Client: The surface in question is on a CinA family protein, where strands and loops lie beside a helix. A two-helix minibinder is modelled across it.

The target: MANFLTTLTERRQTLSTCESLTAGRLASLIAAQPGASELFVGGFVTYSSELKTQLAGVPAQLIDDHGAVSPECAEAMAVGTREKLGTDWALALTGVAGPALQEDNPVGVVWLGIAGPEGSKSIRVLPEGHTRWALRPGATEPEEVVDGDRVEICQHSANFAIETLENILAGN

The starting binder: MKELSQEEIQEIVEILNKIVKPIKKEINKEVKKILKEHGVPWEELQELKSKILKAIFKKLYRAVLKLL

The two are predicted to dock like this:
Amino acid sequence: MANFLTTLTERRQTLSTCESLTAGRLASLIAAQPGASELFVGGFVTYSSELKTQLAGVPAQLIDDHGAVSPECAEAMAVGTREKLGTDWALALTGVAGPALQEDNPVGVVWLGIAGPEGSKSIRVLPEGHTRWALRPGATEPEEVVDGDRVEICQHSANFAIETLENILAGN
Amino acid sequence: MKELSQEEIQEIVEILNKIVKPIKKEINKEVKKILKEHGVPWEELQELKSKILKAIFKKLYRAVLKLL
Repeated sequence: MANFLTTLTERRQTLSTCESLTAGRLASLIAAQPGASELFVGGFVTYSSELKTQLAGVPAQLIDDHGAVSPECAEAMAVGTREKLGTDWALALTGVAGPALQEDNPVGVVWLGIAGPEGSKSIRVLPEGHTRWALRPGATEPEEVVDGDRVEICQHSANFAIETLENILAGN
Repeated sequence: MKELSQEEIQEIVEILNKIVKPIKKEINKEVKKILKEHGVPWEELQELKSKILKAIFKKLYRAVLKLL
């Protein structure tokens, strides 16, 4: 049993997900773990921005102001999913898998939203060993992003979300 | 003083990504080891590691720009 499943089971806490770019890969990784049925409730695939509002309760104005690929949107996706599905924890992923840019974000820009009993936050997805530097349109300074092709970006982002939850739960 | 086009900047970034890739792996390993030995919490360790890698990449990037 993976460490986060053991911890959540011992705490009798539940988990849900809200996925844009990863389109169910995070849910699939969680569900593949032995014992997931005791705590994983399910989740939303909010591939379109409209579904982020309709399913996860992300305010439409937030998306207008900050974009769908943003720390604000990722956090709101997690908070809304936690509330709608009634889980103790929710993980959300939004970002650019490519090959086209989105909202002038380079391919590999991905945000993780985390909502739990003590609050919420967003974290830029930067999986160890799987990052590169990219240049946003019009910028002269590059930024670090998830490396890989479309499938690799989604897989690394889903793995990063699980690793992050494991470390938060462990108190690391 | 030369001003680089977006394509020229992108080309430099791609070259530096290739050069930095093996160094990044080793820096992650050694920085993680040292910070864990000094009791740095995981979240703080990730932030410091990212700052170190960013600083290295930016110094290389700016050094290349000075040569042009």

Consultant: The binder has 68 residues, so every higher number in this discussion belongs to the target. All structures and outcomes here are computational predictions, plausible but not measured.

Client: Binder W42 rests against target T164, N167 and N172. What does W42Y do?

Consultant: It scores level with the start, which remains the parent, our running best. Tyrosine reaches the same residues, so it seems an adequate substitute.

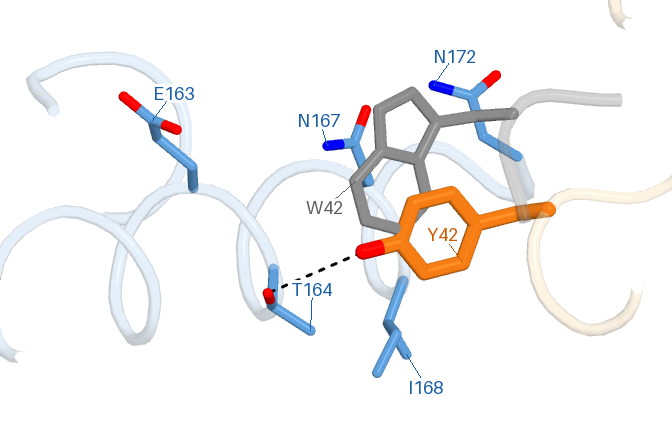
W42Y near target T164, N167 and N172, with the old side chain gray, the new one orange and target residues blue. The close-ups each come from a single predicted structure, whose polar contacts are dashed; the description keeps to bonds found in a majority of the models.

Client: F57 lies against target W133 and P142. How about F57A?

Consultant: That scores below the parent, and the binder cannot be placed reliably. Alanine is probably too small to cover those two rings.

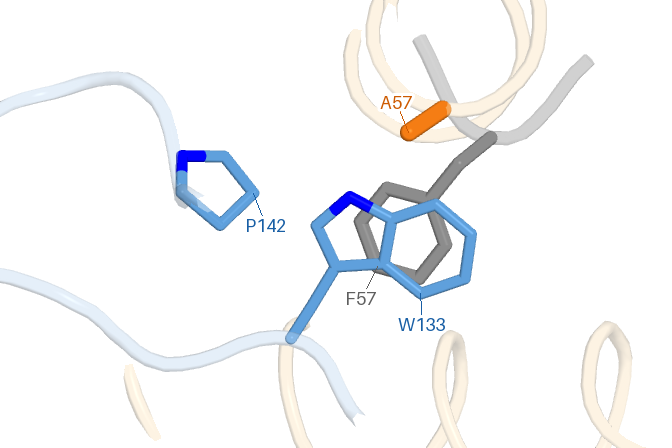
F57A beside target W133 and P142.

Client: N17 touches target R132 and W133, hydrogen bonding to the latter's backbone. And N17A?

Consultant: It scores below the parent, with an uncertain binding position. A methyl group cannot make that hydrogen bond, which may help locate the first helix.

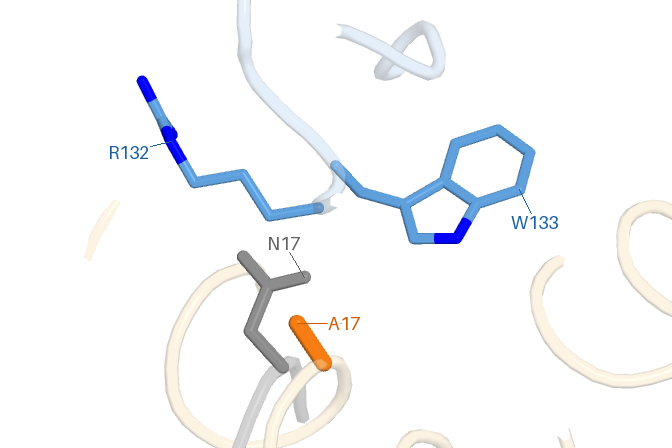
N17A, laid onto the parent's pose, beside target R132 and W133.

Client: K54 also leans on W133. What happens with K54I?

Consultant: This mutation scores above the parent and is carried forward. I54 packs against target E143, while binder V20 meets W133, S50 bonds to E144 and K58 reaches E141. A compact, nonpolar side chain may seat both helices better.

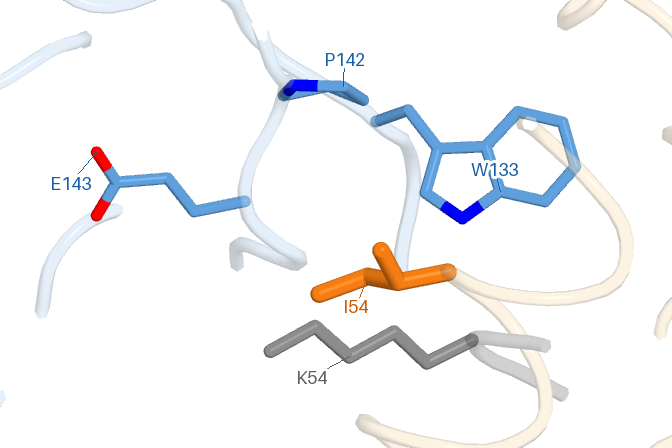
K54I among target W133, P142 and E143.

Client: N17 still bonds to the W133 backbone. Suppose it becomes aspartate, N17D?

Consultant: The design scores below the parent. D17 keeps the bond and touches R132 and W133, so the contacts don't explain the drop.

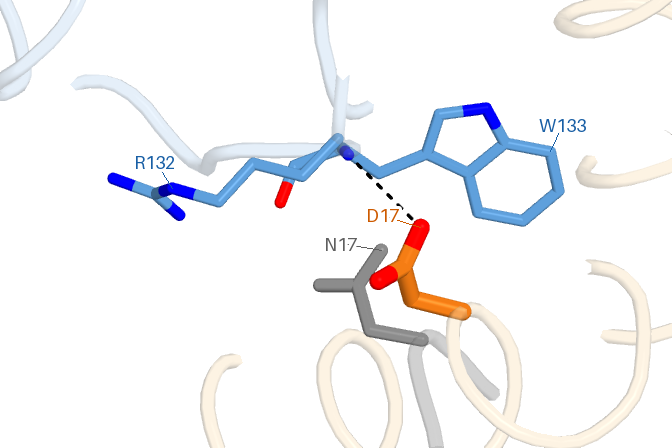
N17D beside target R132 and W133.

Client: This round pairs Q10W with L53V. Q10 contacts target L135, and L53 grazes W133 and E144.

Consultant: Together they score below the parent. W10 finds no lasting partner, V53 meets W133, and the binder shifts, taking V20 and F57 off W133. That rearrangement may be the cost, but neither mutation can be singled out.

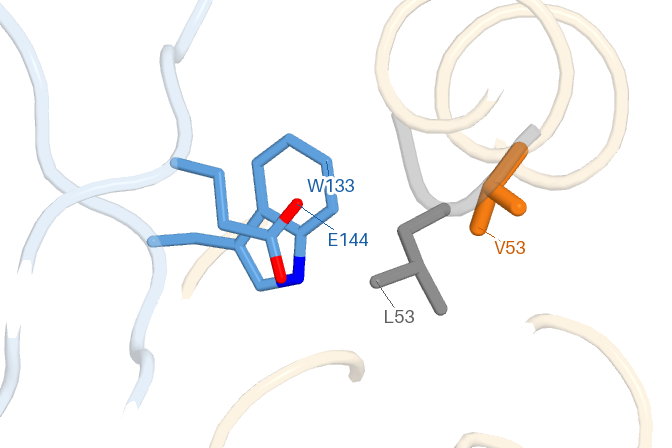
L53V near target W133 and E144.

Client: Q6 hydrogen bonds to the target's loop backbone at G138 and A139. What about Q6Y?

Consultant: It scores about even, so the parent stays. Tyrosine bonds to the L135 backbone and lies along L135, R136 and P137, apparently trading one hold on the loop for another.

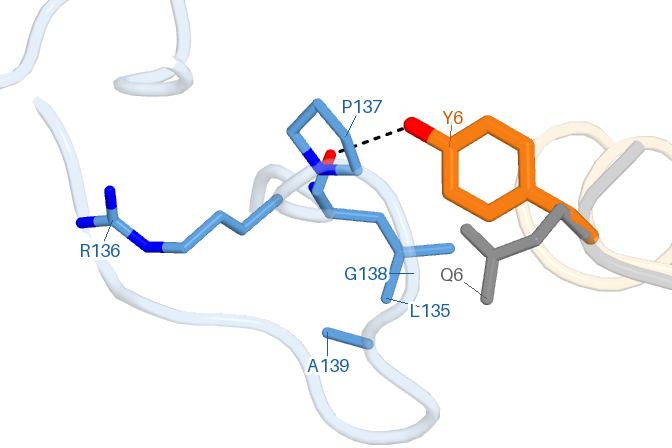
Q6Y along the target loop from L135 to A139.

Client: Now N17Q with K29L, where N17 bonds to W133 and K29 only brushes target E128.

Consultant: The pair roughly ties with the parent and is not kept. Q17 preserves the backbone bond, suggesting a longer amide fits, while L29 still hardly reaches E128.

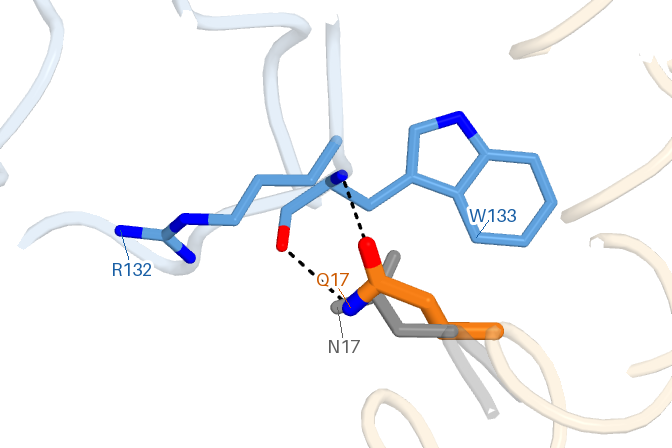
N17Q beside target R132 and W133.

Client: Back to W42, on T164, N167 and N172. How does W42F fare?

Consultant: It scores below the parent. Phenylalanine keeps T164 and N167 but loses N172. Tryptophan and tyrosine both extend farther and carry a polar group, which may suit this polar patch.

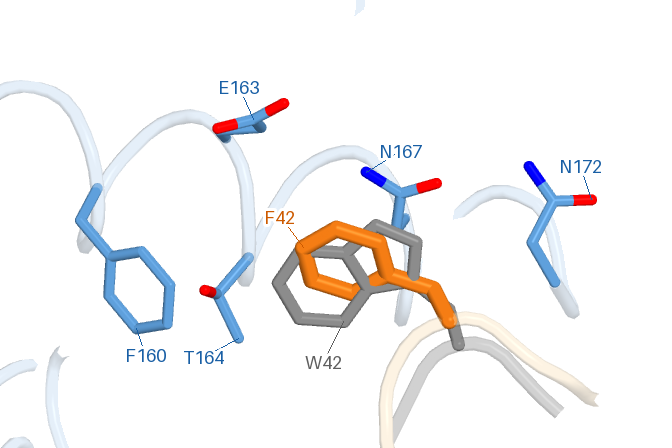
W42F near target T164, N167 and N172.

Client: K21 makes only glancing contact with target D147. And K21Y?

Consultant: The score is essentially unchanged, and the parent stands. Y21 meets target G129 in a shifted pose, where binder I9 and V13 gain P142 but V20 and F57 leave W133. The gains and losses may cancel.

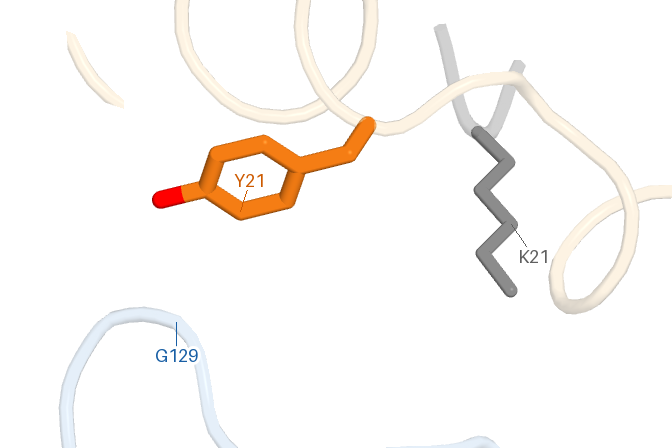
K21Y near target G129, with the old binder laid onto the new pose.

Client: What if N17D comes with E43I? N17 has its W133 bond, and E43 forms a salt bridge with target K121.

Consultant: The combination scores above the parent, and both mutations are kept. D17 retains the bond, while I43 packs against target K121, I123, T164 and I168. Since N17D alone hurts this same parent, E43I likely supplies the gain: a largely nonpolar patch seems to reward packing more than a salt bridge.

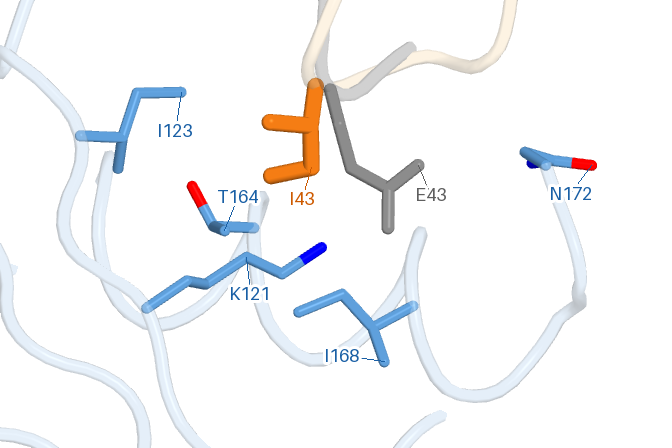
E43I among target K121, I123, T164 and I168.

Client: S50, in the second helix, hydrogen bonds to target E144. What does S50P do?

Consultant: It scores above the parent and replaces it. Proline gives up the bond but nestles against target L126 and E144, and E144 gains a salt bridge with binder K24 and contact with L53. Proline usually strains a helix, but here the added packing may outweigh that.

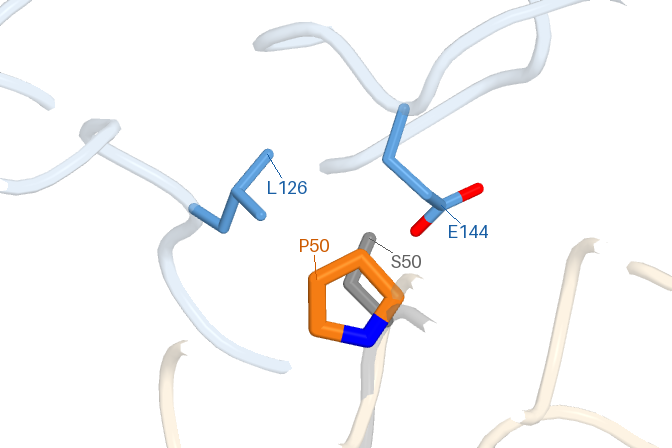
S50P beside target L126 and E144.

Client: Next, I43H with F57K. I43 sits on K121, I123 and I168, and F57 on W133 and P142.

Consultant: This round scores far below the parent, with no dependable placement of the binder. Both nonpolar contacts receive more polar side chains, a plausible cause, though their shares cannot be separated.

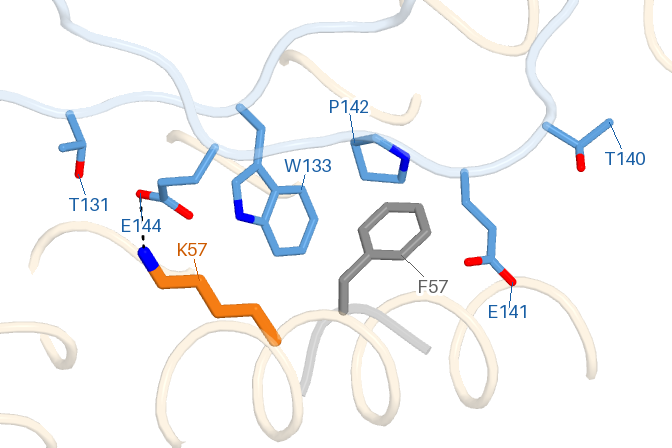
F57K near target W133, P142 and E144.

Client: Q46 just skims target L126 and F160. How about Q46I?

Consultant: It scores far below the parent. I46 reaches target I123, but binder W42 loses F160 and its backbone bond to N172. Disturbing that neighbor may cost more than the new contact is worth.

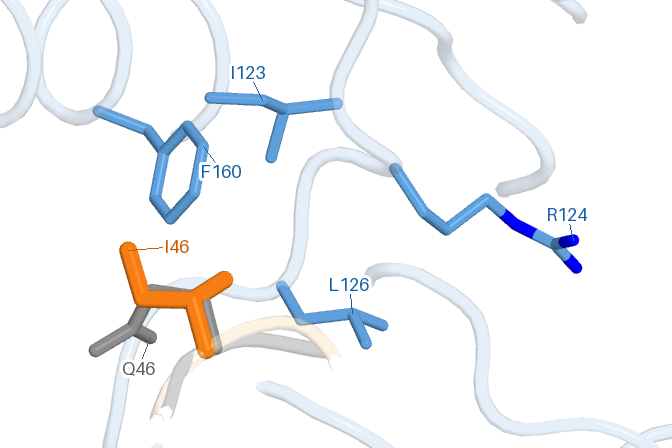
Q46I near target I123, L126 and F160.

Client: And E47Y with F57R? E47 forms a salt bridge with K121, while F57 covers W133 and P142.

Consultant: Those two score far below the parent. Y47 bonds to the backbone of target S122 and touches I123. R57 keeps both old partners, bonds to the P142 backbone and pairs with E144. However, the K121 bridge goes, binder I54 leaves W133, P50 leaves E144, and W42 loses its bond to N172. The new polar contacts may not repay those losses, though neither mutation is isolated.

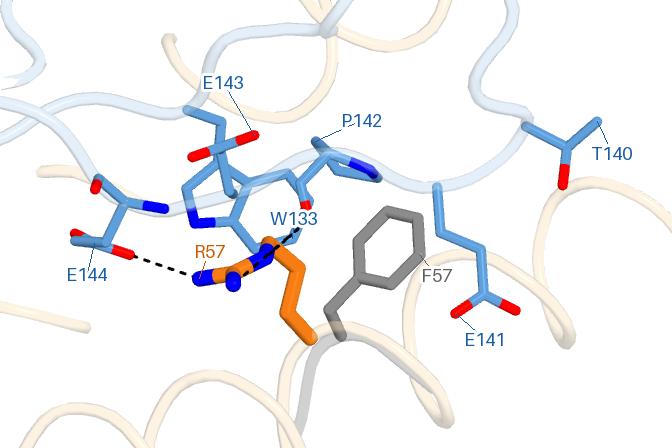
F57R among target W133, P142, E143 and E144.

Client: Consider Q6I with I54L. Q6 bonds to G138 and A139, and I54 now touches W133, P142 and E143.

Consultant: The result scores below the parent. I6 has no stable contact, L54 keeps only P142, and binder P50 and L53 lose E144. The missing loop bonds, leucine's different branching, or both could be responsible.

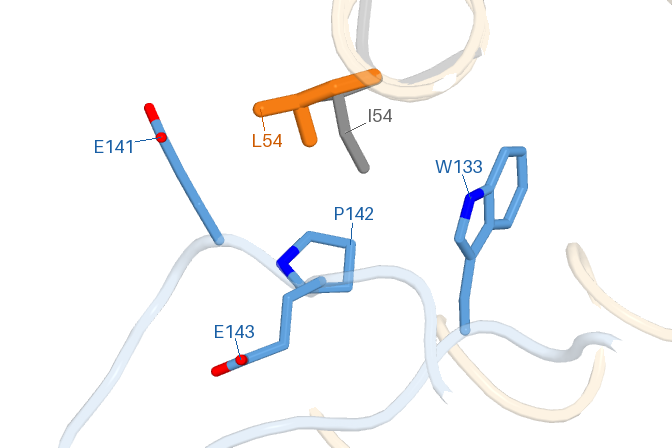
I54L near target W133, P142 and E143.

Client: Which design comes out best overall?

Consultant: The one carrying N17D, E43I, S50P and K54I, which scores far above the start and has a confidently predicted interface.

Its sequence: MKELSQEEIQEIVEILDKIVKPIKKEINKEVKKILKEHGVPWIELQELKPKILIAIFKKLYRAVLKLL

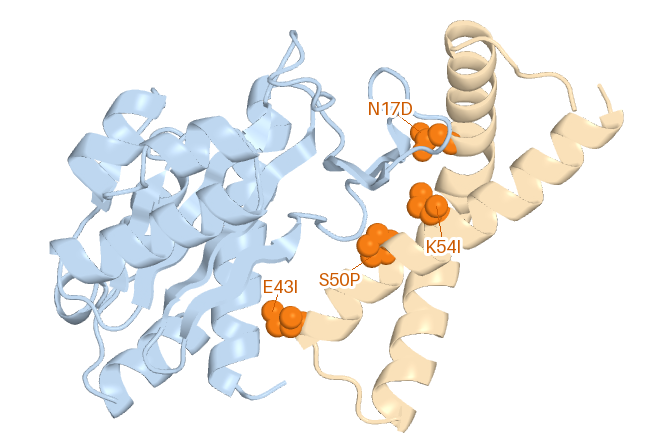
The final complex, target pale blue and binder pale orange, with side chains changed from the start as orange spheres.

Client: So what does this target want from a binder?

Consultant: The predictions favor nonpolar cover over target W133 and P142, with phenylalanine at binder position 57 and isoleucine at 54. Position 17 seems to need a side chain that bonds to the W133 backbone; aspartate is carried along, but asparagine scores above it in direct comparison. Elsewhere, the predictions favor isoleucine at 43 against target I123 and I168, proline at 50 against L126 and E144, and tryptophan or tyrosine at 42, reaching N172. Glutamine or tyrosine at 6 can hold the target's loop backbone.

They argue against alanine at 17 or 57, phenylalanine at 42 and isoleucine at 46. Positive charge at 57 also looks unfavorable, although it appears only in paired mutations. Above all, they caution against adding a contact at the expense of the packing already around target W133 or binder W42.